Editing a nanobody against a PadR-family transcription regulator

A glutamate on one of the target's strands lay in the middle of this binding site, offering both a charged side chain and a backbone open to hydrogen bonding. The target was a PadR N-terminal domain-containing transcription regulator from Steroidobacteraceae, possibly one domain of the full protein, and the binder was a nanobody. All structures and binding effects described here were predicted by computation, and none was measured.

Target sequence: MKRQHLSQTELMVMLAILRLGREAYGVPIADEIDKRTGRELAIGVVYSTLGRLEEDALVRSETGEATAARGGRAKTYFELTAKGLKQVRETQRSLQSLWNGIPQLRSDSA

Starting nanobody: EVQLVESGGGLVQAGGSLRLSCVASGITLDNPLLAWYRQPPGNERDWVATIGFLHTDYADSVKGRFTVSRDNAKNTLYLQMNSLEPEDTATYYCWDEYREIWGQGTLVTVSS

Predicted starting complex, target first:
Amino acid sequence: MKRQHLSQTELMVMLAILRLGREAYGVPIADEIDKRTGRELAIGVVYSTLGRLEEDALVRSETGEATAARGGRAKTYFELTAKGLKQVRETQRSLQSLWNGIPQLRSDSA
Amino acid sequence: EVQLVESGGGLVQAGGSLRLSCVASGITLDNPLLAWYRQPPGNERDWVATIGFLHTDYADSVKGRFTVSRDNAKNTLYLQMNSLEPEDTATYYCWDEYREIWGQGTLVTVSS
Repeated sequence: MKRQHLSQTELMVMLAILRLGREAYGVPIADEIDKRTGRELAIGVVYSTLGRLEEDALVRSETGEATAARGGRAKTYFELTAKGLKQVRETQRSLQSLWNGIPQLRSDSA
Repeated sequence: EVQLVESGGGLVQAGGSLRLSCVASGITLDNPLLAWYRQPPGNERDWVATIGFLHTDYADSVKGRFTVSRDNAKNTLYLQMNSLEPEDTATYYCWDEYREIWGQGTLVTVSS
């Protein structure tokens, strides 16, 4: 099985999708990342990242039915696949393993 | 305490149908990925289906015969099993991918 590391941007986008649940489409994804981290990603970066994640089968998308009452523009929603969720967990575990036991990062370490 | 409890298993003849339920307590079943697995007697647990918010995926062996659905208002995941075959005999488990929690299982026996 190929081991693949998520980029920082990929990880942030995937975590935002998890936090948003049913409301995960481009603009809310960018807004959630900005709200939580202060990192303002251009919407084009968010969409290109989503495209790469979908190519790798880490997320899946579905275009919702457009409503004429709101100008008729369909939204494309995203969710993590089981593969994507596993990759997020593996990335989290790897980063936490590297973080643990670094005295310089702990305020009260002896 | 968080629990997933499956029900609806039993004995059925080949060609028959059953509907399994998985009811959650202590949590809500509103996370993005829920699944059914099955463990045939003396074998490993096999993936059956996964349901997300947008898509449902099925193992090739059950496509067209099994349907997963969820009812978030009832906090319940369902597995509708049609055209059952003896090879479908197994203990069926629901699985919450996000919380990594298994149900306790419900036995389905399909006789010839």

Residues are numbered sequentially along each chain, without an antibody numbering scheme. In the starting model, the binder's CDR2 loop ran alongside that glutamate, Glu79, and reached the target's neighboring strand at Arg60 and its loop at Gly21 and Arg22. CDR1 and CDR3 met the target helix carrying Ala82, Leu85 and Arg89. Every edit was made in the binder, and each trial was built on and compared with the best design so far, called the reference.

Trial 1 combined L54N and D57W in CDR2. Leu54 had rested against the target's Tyr77, Phe78 and Glu79, with a backbone hydrogen bond to Glu79, while Asp57 formed a salt bridge with the target's Arg60. The variant underperformed in silico and could not be placed reliably on the target. Losing either the nonpolar contact or the charge pair could have been responsible.

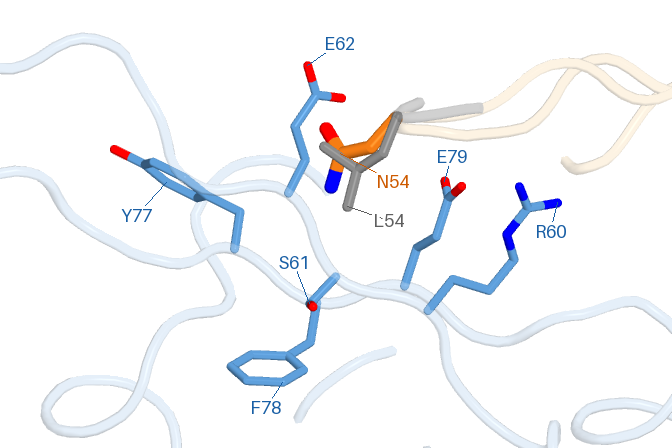
L54N near the target's Tyr77, Phe78 and Glu79, overlaid on the reference pose, with the old side chain gray, the new one orange and target residues blue. In every panel, a dashed line is a polar contact in that particular model; only those that persist from model to model count as bonds in the text.

Trial 2 made the single edit F53I. Phe53, in CDR2, had covered the target's Gly21 and Arg22 and hydrogen-bonded to Glu79 through its backbone. Isoleucine came out behind in the prediction, with no dependable binding mode. In this background, the broad ring may have supplied contact that a smaller side chain could not.

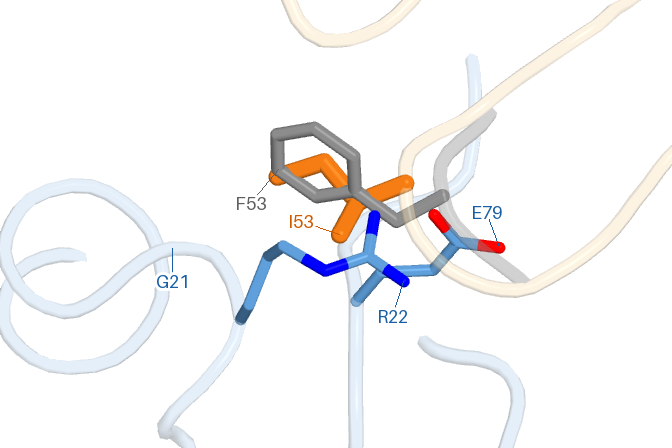
F53I beside the target's Gly21, Arg22 and Glu79.

In trial 3, L33I changed a CDR1 leucine that touched Ala82 and Leu85 on the target helix. The design underperformed the reference in silico, and its position on the target became uncertain. Isoleucine is as large as leucine but branches closer to the backbone, so shape probably mattered here as well as hydrophobicity.

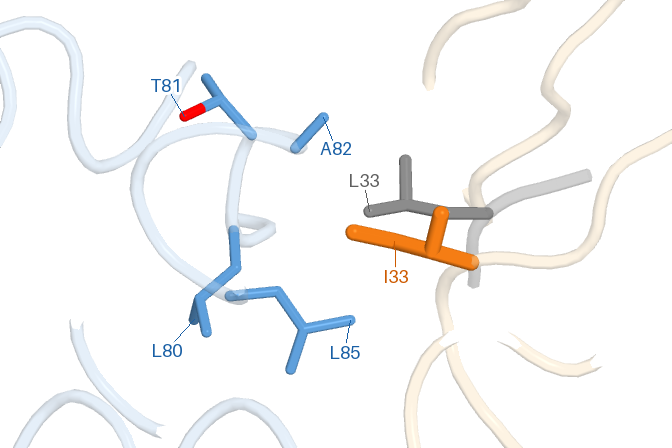
L33I near the target's Ala82 and Leu85.

Trial 4 paired L54N with H55D. Next to Leu54 and its strand contacts, His55 had leaned on the target's Arg60, hydrogen-bonded to the backbone of Ser61 and used its own backbone to bond with Glu79. The pair came out behind in the prediction and gave no trustworthy complex. Asparagine removed nonpolar surface and aspartate brought negative charge toward Glu79, either of which could have hurt.

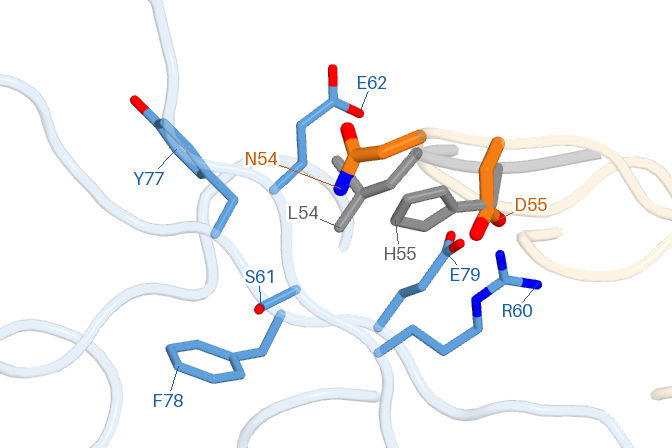
L54N and H55D overlaid on the reference pose, near the target's Arg60, Ser61, Tyr77 and Glu79.

Trial 5 introduced L54I and D57L, again changing the leucine against the target's Tyr77 and the aspartate paired with its Arg60. This variant underperformed in silico, without settling into a clear pose. Position 54 stayed hydrophobic, but its branching changed, and leucine at 57 could not form a salt bridge. The two effects could not be separated.

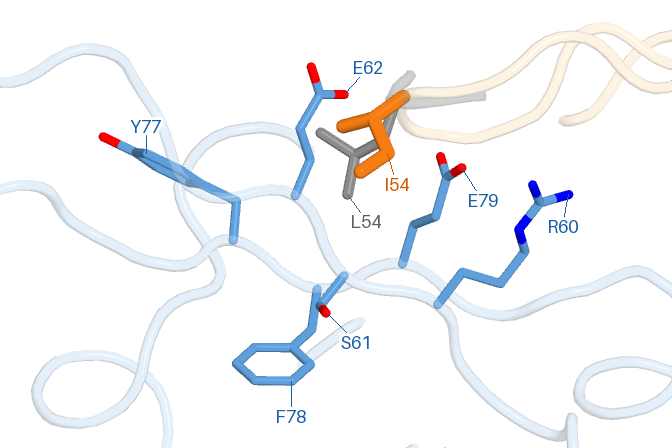
L54I overlaid on the reference pose, near the target's Tyr77, Phe78 and Glu79.

Trial 6 joined G52N in CDR2 to E97L in CDR3. Gly52 had only grazed the target's Glu79, and Glu97 had made a backbone hydrogen bond to its Arg89. The variant outperformed the reference in silico. Asn52 lay against Glu79 and hydrogen-bonded to the backbone of the target's Leu80, while Leu97 kept the Arg89 bond and added contact with Ala82. The binder's His55 also gained a hydrogen bond to Glu79. An amide beside free backbone groups and a nonpolar side chain beside alanine were both plausible gains, and both edits passed into the new reference.

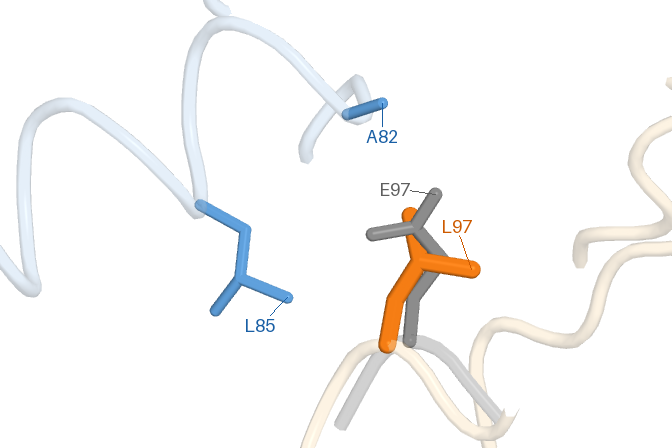
E97L beside the target's Ala82 and Leu85.

Trial 7 changed the same positions with N52R and L97Y, replacing the asparagine bonded to the target's Leu80 and the leucine on its Ala82. The result came out far behind in the prediction, with no reliable placement. Both new side chains were larger, so crowding at either position was a possible cause.

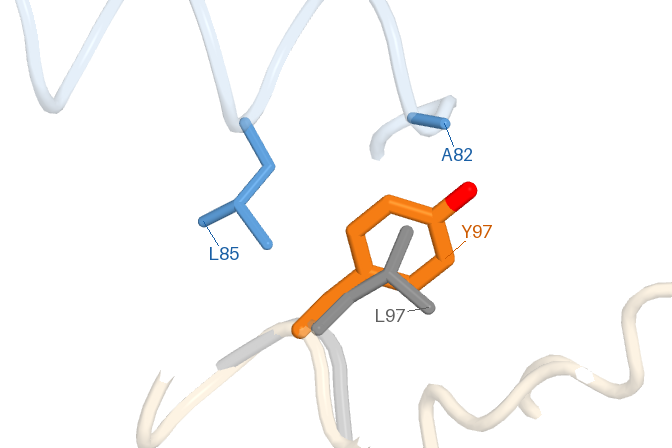
L97Y overlaid on the reference pose, near the target's Ala82 and Leu85.

Trial 8 made L33N and L97M. Both binder leucines had touched the target's Ala82, and Leu33 also met Leu85. In silico the variant underperformed by a wide margin and lacked a credible pose. A polar amide at 33 seemed poorly suited to this nonpolar patch, although the methionine may have contributed too.

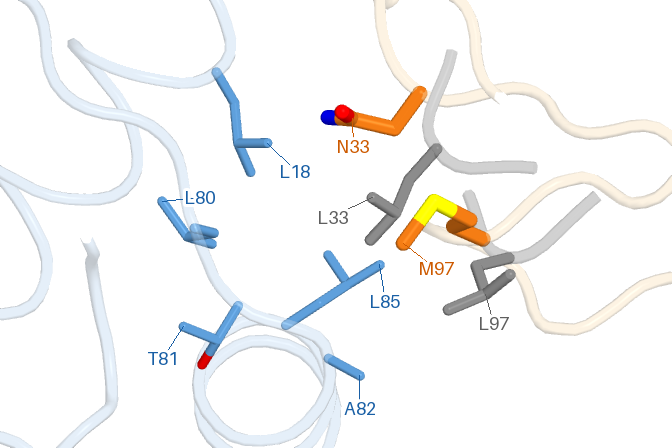
L33N and L97M near the target's Leu18, Ala82 and Leu85.

In trial 9, F53Q and D57N replaced the ring over the target's Gly21 and Arg22 and the charge opposite its Arg60. The design came out far behind in the prediction, and no convincing complex emerged. Neutral amides offered neither a hydrophobic cover nor a salt bridge, which may explain the loss.

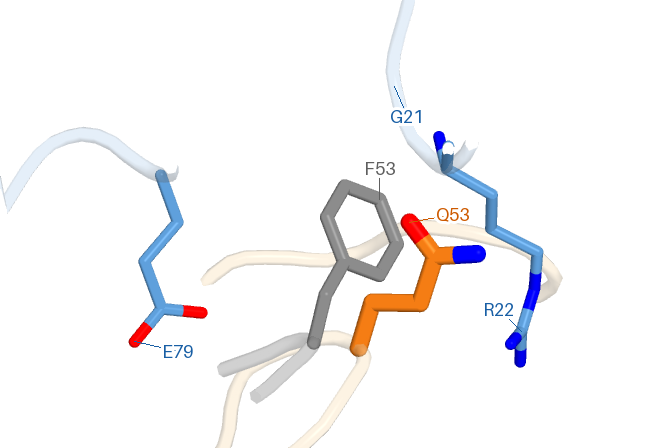
F53Q overlaid on the reference pose, near the target's Gly21, Arg22 and Glu79.

Trial 10 repeated F53I, now with Asn52 and Leu97 present, removing the same ring from the target's Gly21 and Arg22. It came out about level in the prediction, and the reference was retained. Ile53 kept those contacts and made backbone hydrogen bonds to Arg22 and Glu79. The binder's Pro32 gained contact with the target's Leu18, while Leu54 lost contacts it had acquired with Ser61 and Glu62. The contrast with trial 2 suggested that a better anchored interface depended less on the ring.

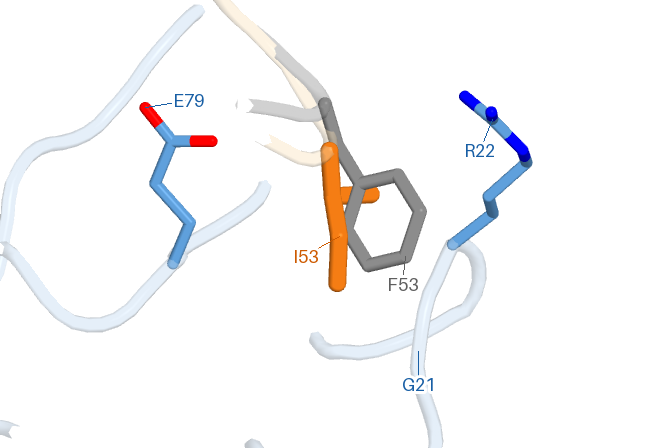
F53I next to the target's Gly21, Arg22 and Glu79.

Trial 11 placed Y98R and E100R in CDR3. In the reference, Tyr98 lay on the target's Leu18 and Leu85 and bonded to Arg89 through its backbone, while Glu100 formed a salt bridge with Arg89. The variant heavily underperformed in silico and had no well-defined pose. Positive charges near Arg89 probably repelled it, and the aromatic contact with the leucines was given up as well.

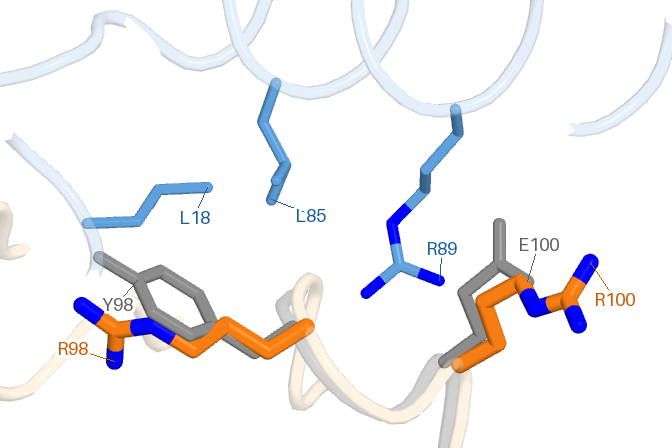
Y98R and E100R overlaid on the reference pose, near the target's Leu18, Leu85 and Arg89.

Trial 12 combined N52S and F53L, altering the hydrogen bond partner of the target's Leu80 and the residue over its Gly21 and Arg22. These edits came out far behind in the prediction, leaving the binding mode unresolved. Serine may have been too short to reach the Leu80 backbone, but leucine at 53 was never tested alone.

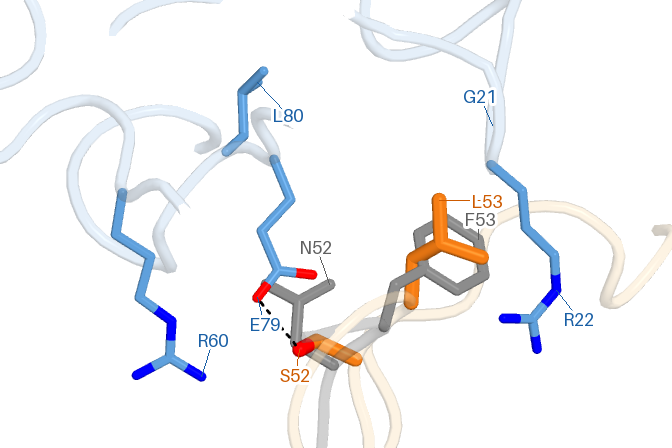
N52S and F53L near the target's Gly21, Arg22, Glu79 and Leu80.

Trial 13 made only N52Q, lengthening the amide that lay against the target's Glu79 and bonded to Leu80. Glutamine underperformed greatly in silico, and the complex could not be modelled with confidence. Since the functional group was unchanged, the extra length and flexibility were the likely cost in this background.

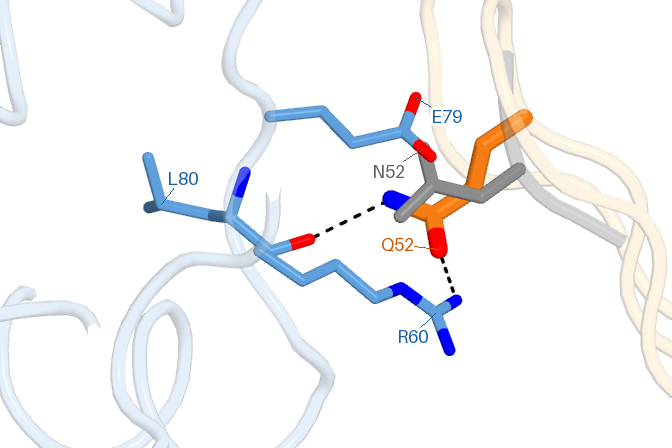
N52Q near the target's Arg60, Glu79 and Leu80.

Trial 14 made L54F. By then Leu54 touched the target's Ser61, Glu62, Tyr77, Phe78 and Glu79. Phenylalanine came out ahead in the prediction and was carried into the new reference. It kept Glu62, Tyr77 and Glu79, including the backbone hydrogen bond, and exchanged Ser61 and Phe78 for Arg22. The binder's His55 gained a hydrogen bond to Glu62. A flat ring probably suited the space near Tyr77 and Arg22, since both tyrosine and arginine interact well with aromatic groups.

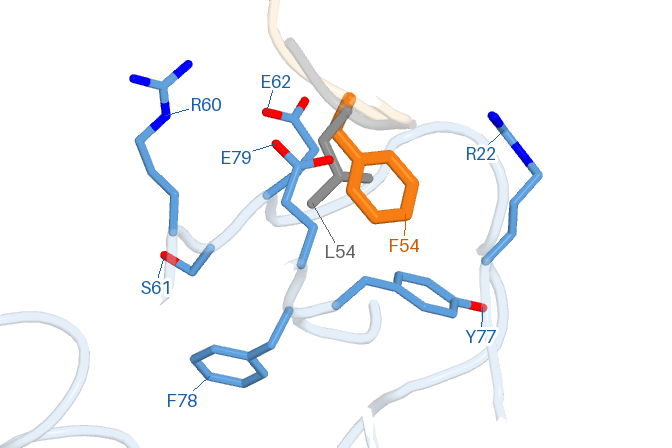
L54F among the target's Arg22, Glu62, Tyr77 and Glu79.

Trial 15 brought together L33M and F53I. Leu33 had touched the target's Ala82 and Leu85, while Phe53 lay against Gly21, Arg22 and Glu79, with backbone hydrogen bonds to the latter two. The combination outperformed the reference in silico and replaced it. Met33 kept the helix contacts and extended to the target's Leu80 and Thr81. Ile53 stayed on Gly21 and Arg22, though only its Glu79 hydrogen bond remained. The reach of unbranched methionine was a plausible source of the gain, but neither edit was tested alone in this background.

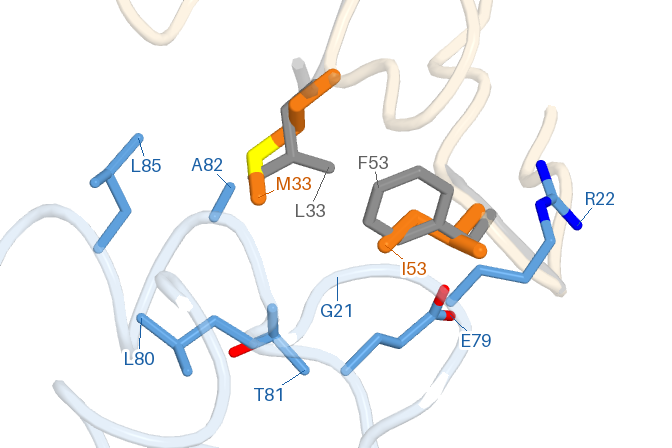
L33M and F53I near the target's Gly21, Arg22, Leu80, Thr81, Ala82 and Leu85.

Trial 16 made N31V in CDR1, where Asn31 touched the target's Gly21 and hydrogen-bonded to the backbone of Arg22. Valine came out behind in the prediction. It made no lasting contact with the target, and the binder's Met33 lost touch with Leu80. A side chain unable to hydrogen-bond had probably released a tether to the target loop.

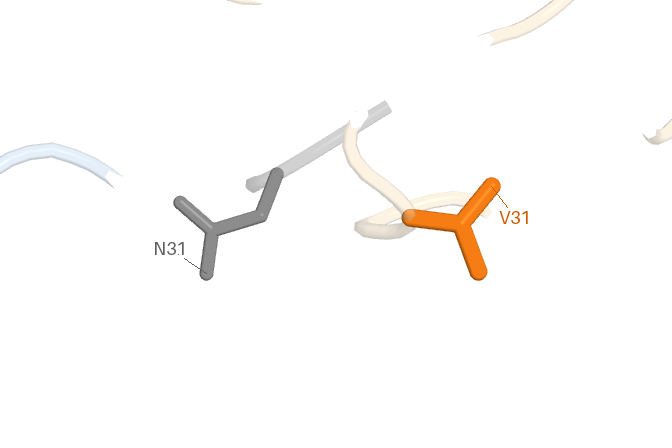
N31V with the old binder overlaid on the new pose and no target residue near enough to be drawn.

Trial 17 paired N52V with Y98K, changing the amide bonded to the target's Leu80 and the ring on its Leu18 and Leu85. The variant underperformed in silico by a large margin. Val52 still touched Glu79 but made no hydrogen bond to Leu80, and Lys98 kept only the backbone bond to Arg89. Contacts of the binder's Met33 with Thr81 and His55 with Glu62 also disappeared. Each edit had removed a side-chain interaction, so both may have contributed.

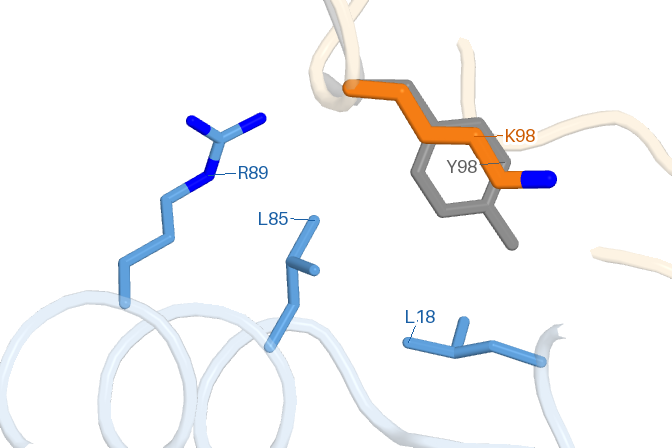
Y98K near the target's Leu18, Leu85 and Arg89.

In trial 18, N52Q and D57E lengthened the side chains that engaged the target's Leu80 backbone and Arg60. The design came out behind in the prediction. Unlike in trial 13, Gln52 was seen to keep both the Glu79 contact and the Leu80 bond, but Glu57 hardly reached Arg60. The binder's Asn31 gained a hydrogen bond to the Leu18 backbone, and Met33 lost Thr81. The missing salt bridge suggested that the right charge also needed the right length, although glutamine may have shared the cost.

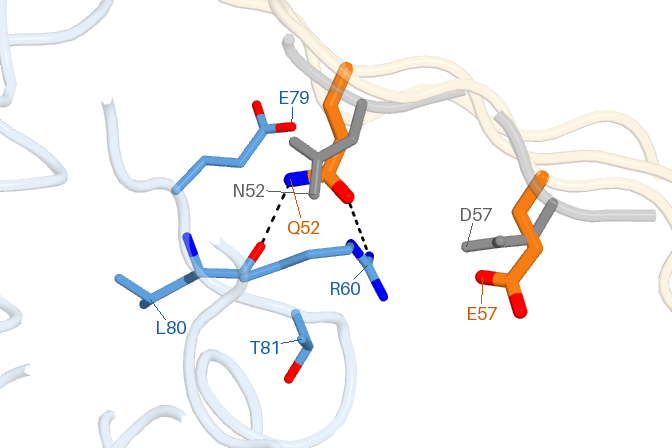
N52Q and D57E near the target's Arg60, Glu79, Leu80 and Thr81.

Trial 19 made I53D and F54S. Ile53 had covered the target's Gly21 and Arg22, and Phe54 had met Arg22, Glu62, Tyr77 and Glu79. The pair came out far behind in the prediction, with no dependable pose. Small polar residues probably left this surface uncovered, and the aspartate may also have been repelled by Glu79.

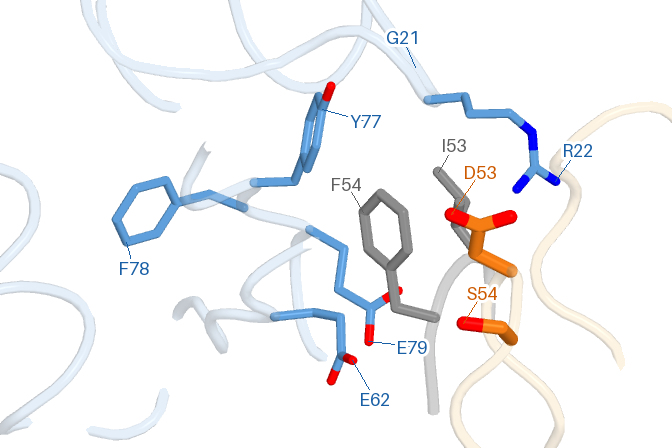
I53D and F54S overlaid on the reference pose, near the target's Gly21, Arg22, Tyr77 and Glu79.

The best design overall was the one from trial 15, carrying L33M, G52N, F53I, L54F and E97L. It far outperformed the starting nanobody in silico, although confidence in its modelled interface was only moderate. The model also left the binder's framework Arg70 close to the like-charged Arg22 of the target.

Final nanobody: EVQLVESGGGLVQAGGSLRLSCVASGITLDNPMLAWYRQPPGNERDWVATINIFHTDYADSVKGRFTVSRDNAKNTLYLQMNSLEPEDTATYYCWDLYREIWGQGTLVTVSS

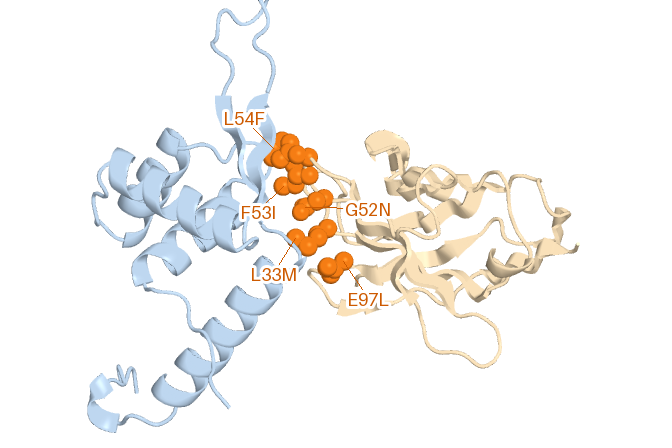
The whole final complex, with the target pale blue, the binder pale orange and side chains that differ from the start as orange spheres.

For this target, the predictions favored a CDR2 held to Glu79 by backbone hydrogen bonds from binder positions 53 to 55. Around that anchor, they favored asparagine at 52 for the Leu80 backbone, phenylalanine or isoleucine at 53 over Gly21 and Arg22, and phenylalanine at 54 near Tyr77. The best model also kept histidine at 55 between Glu62 and Glu79, aspartate at 57 opposite Arg60, and asparagine at 31 for the Arg22 backbone. The nonpolar patch of Leu18, Ala82 and Leu85 was best served by methionine at 33, leucine at 97 and tyrosine at 98, with glutamate at 100 pairing with Arg89.

The predictions disfavored designs with polar replacements at 33, 53 or 54, positive charges near Arg89, or any tested substitute for Asn31, Asn52 or Asp57, though many of these edits were tried only in pairs. Even conservative edits such as L33I and N52Q were predicted to be costly, so the advice is to match length and branching, as well as chemistry, to each part of the site.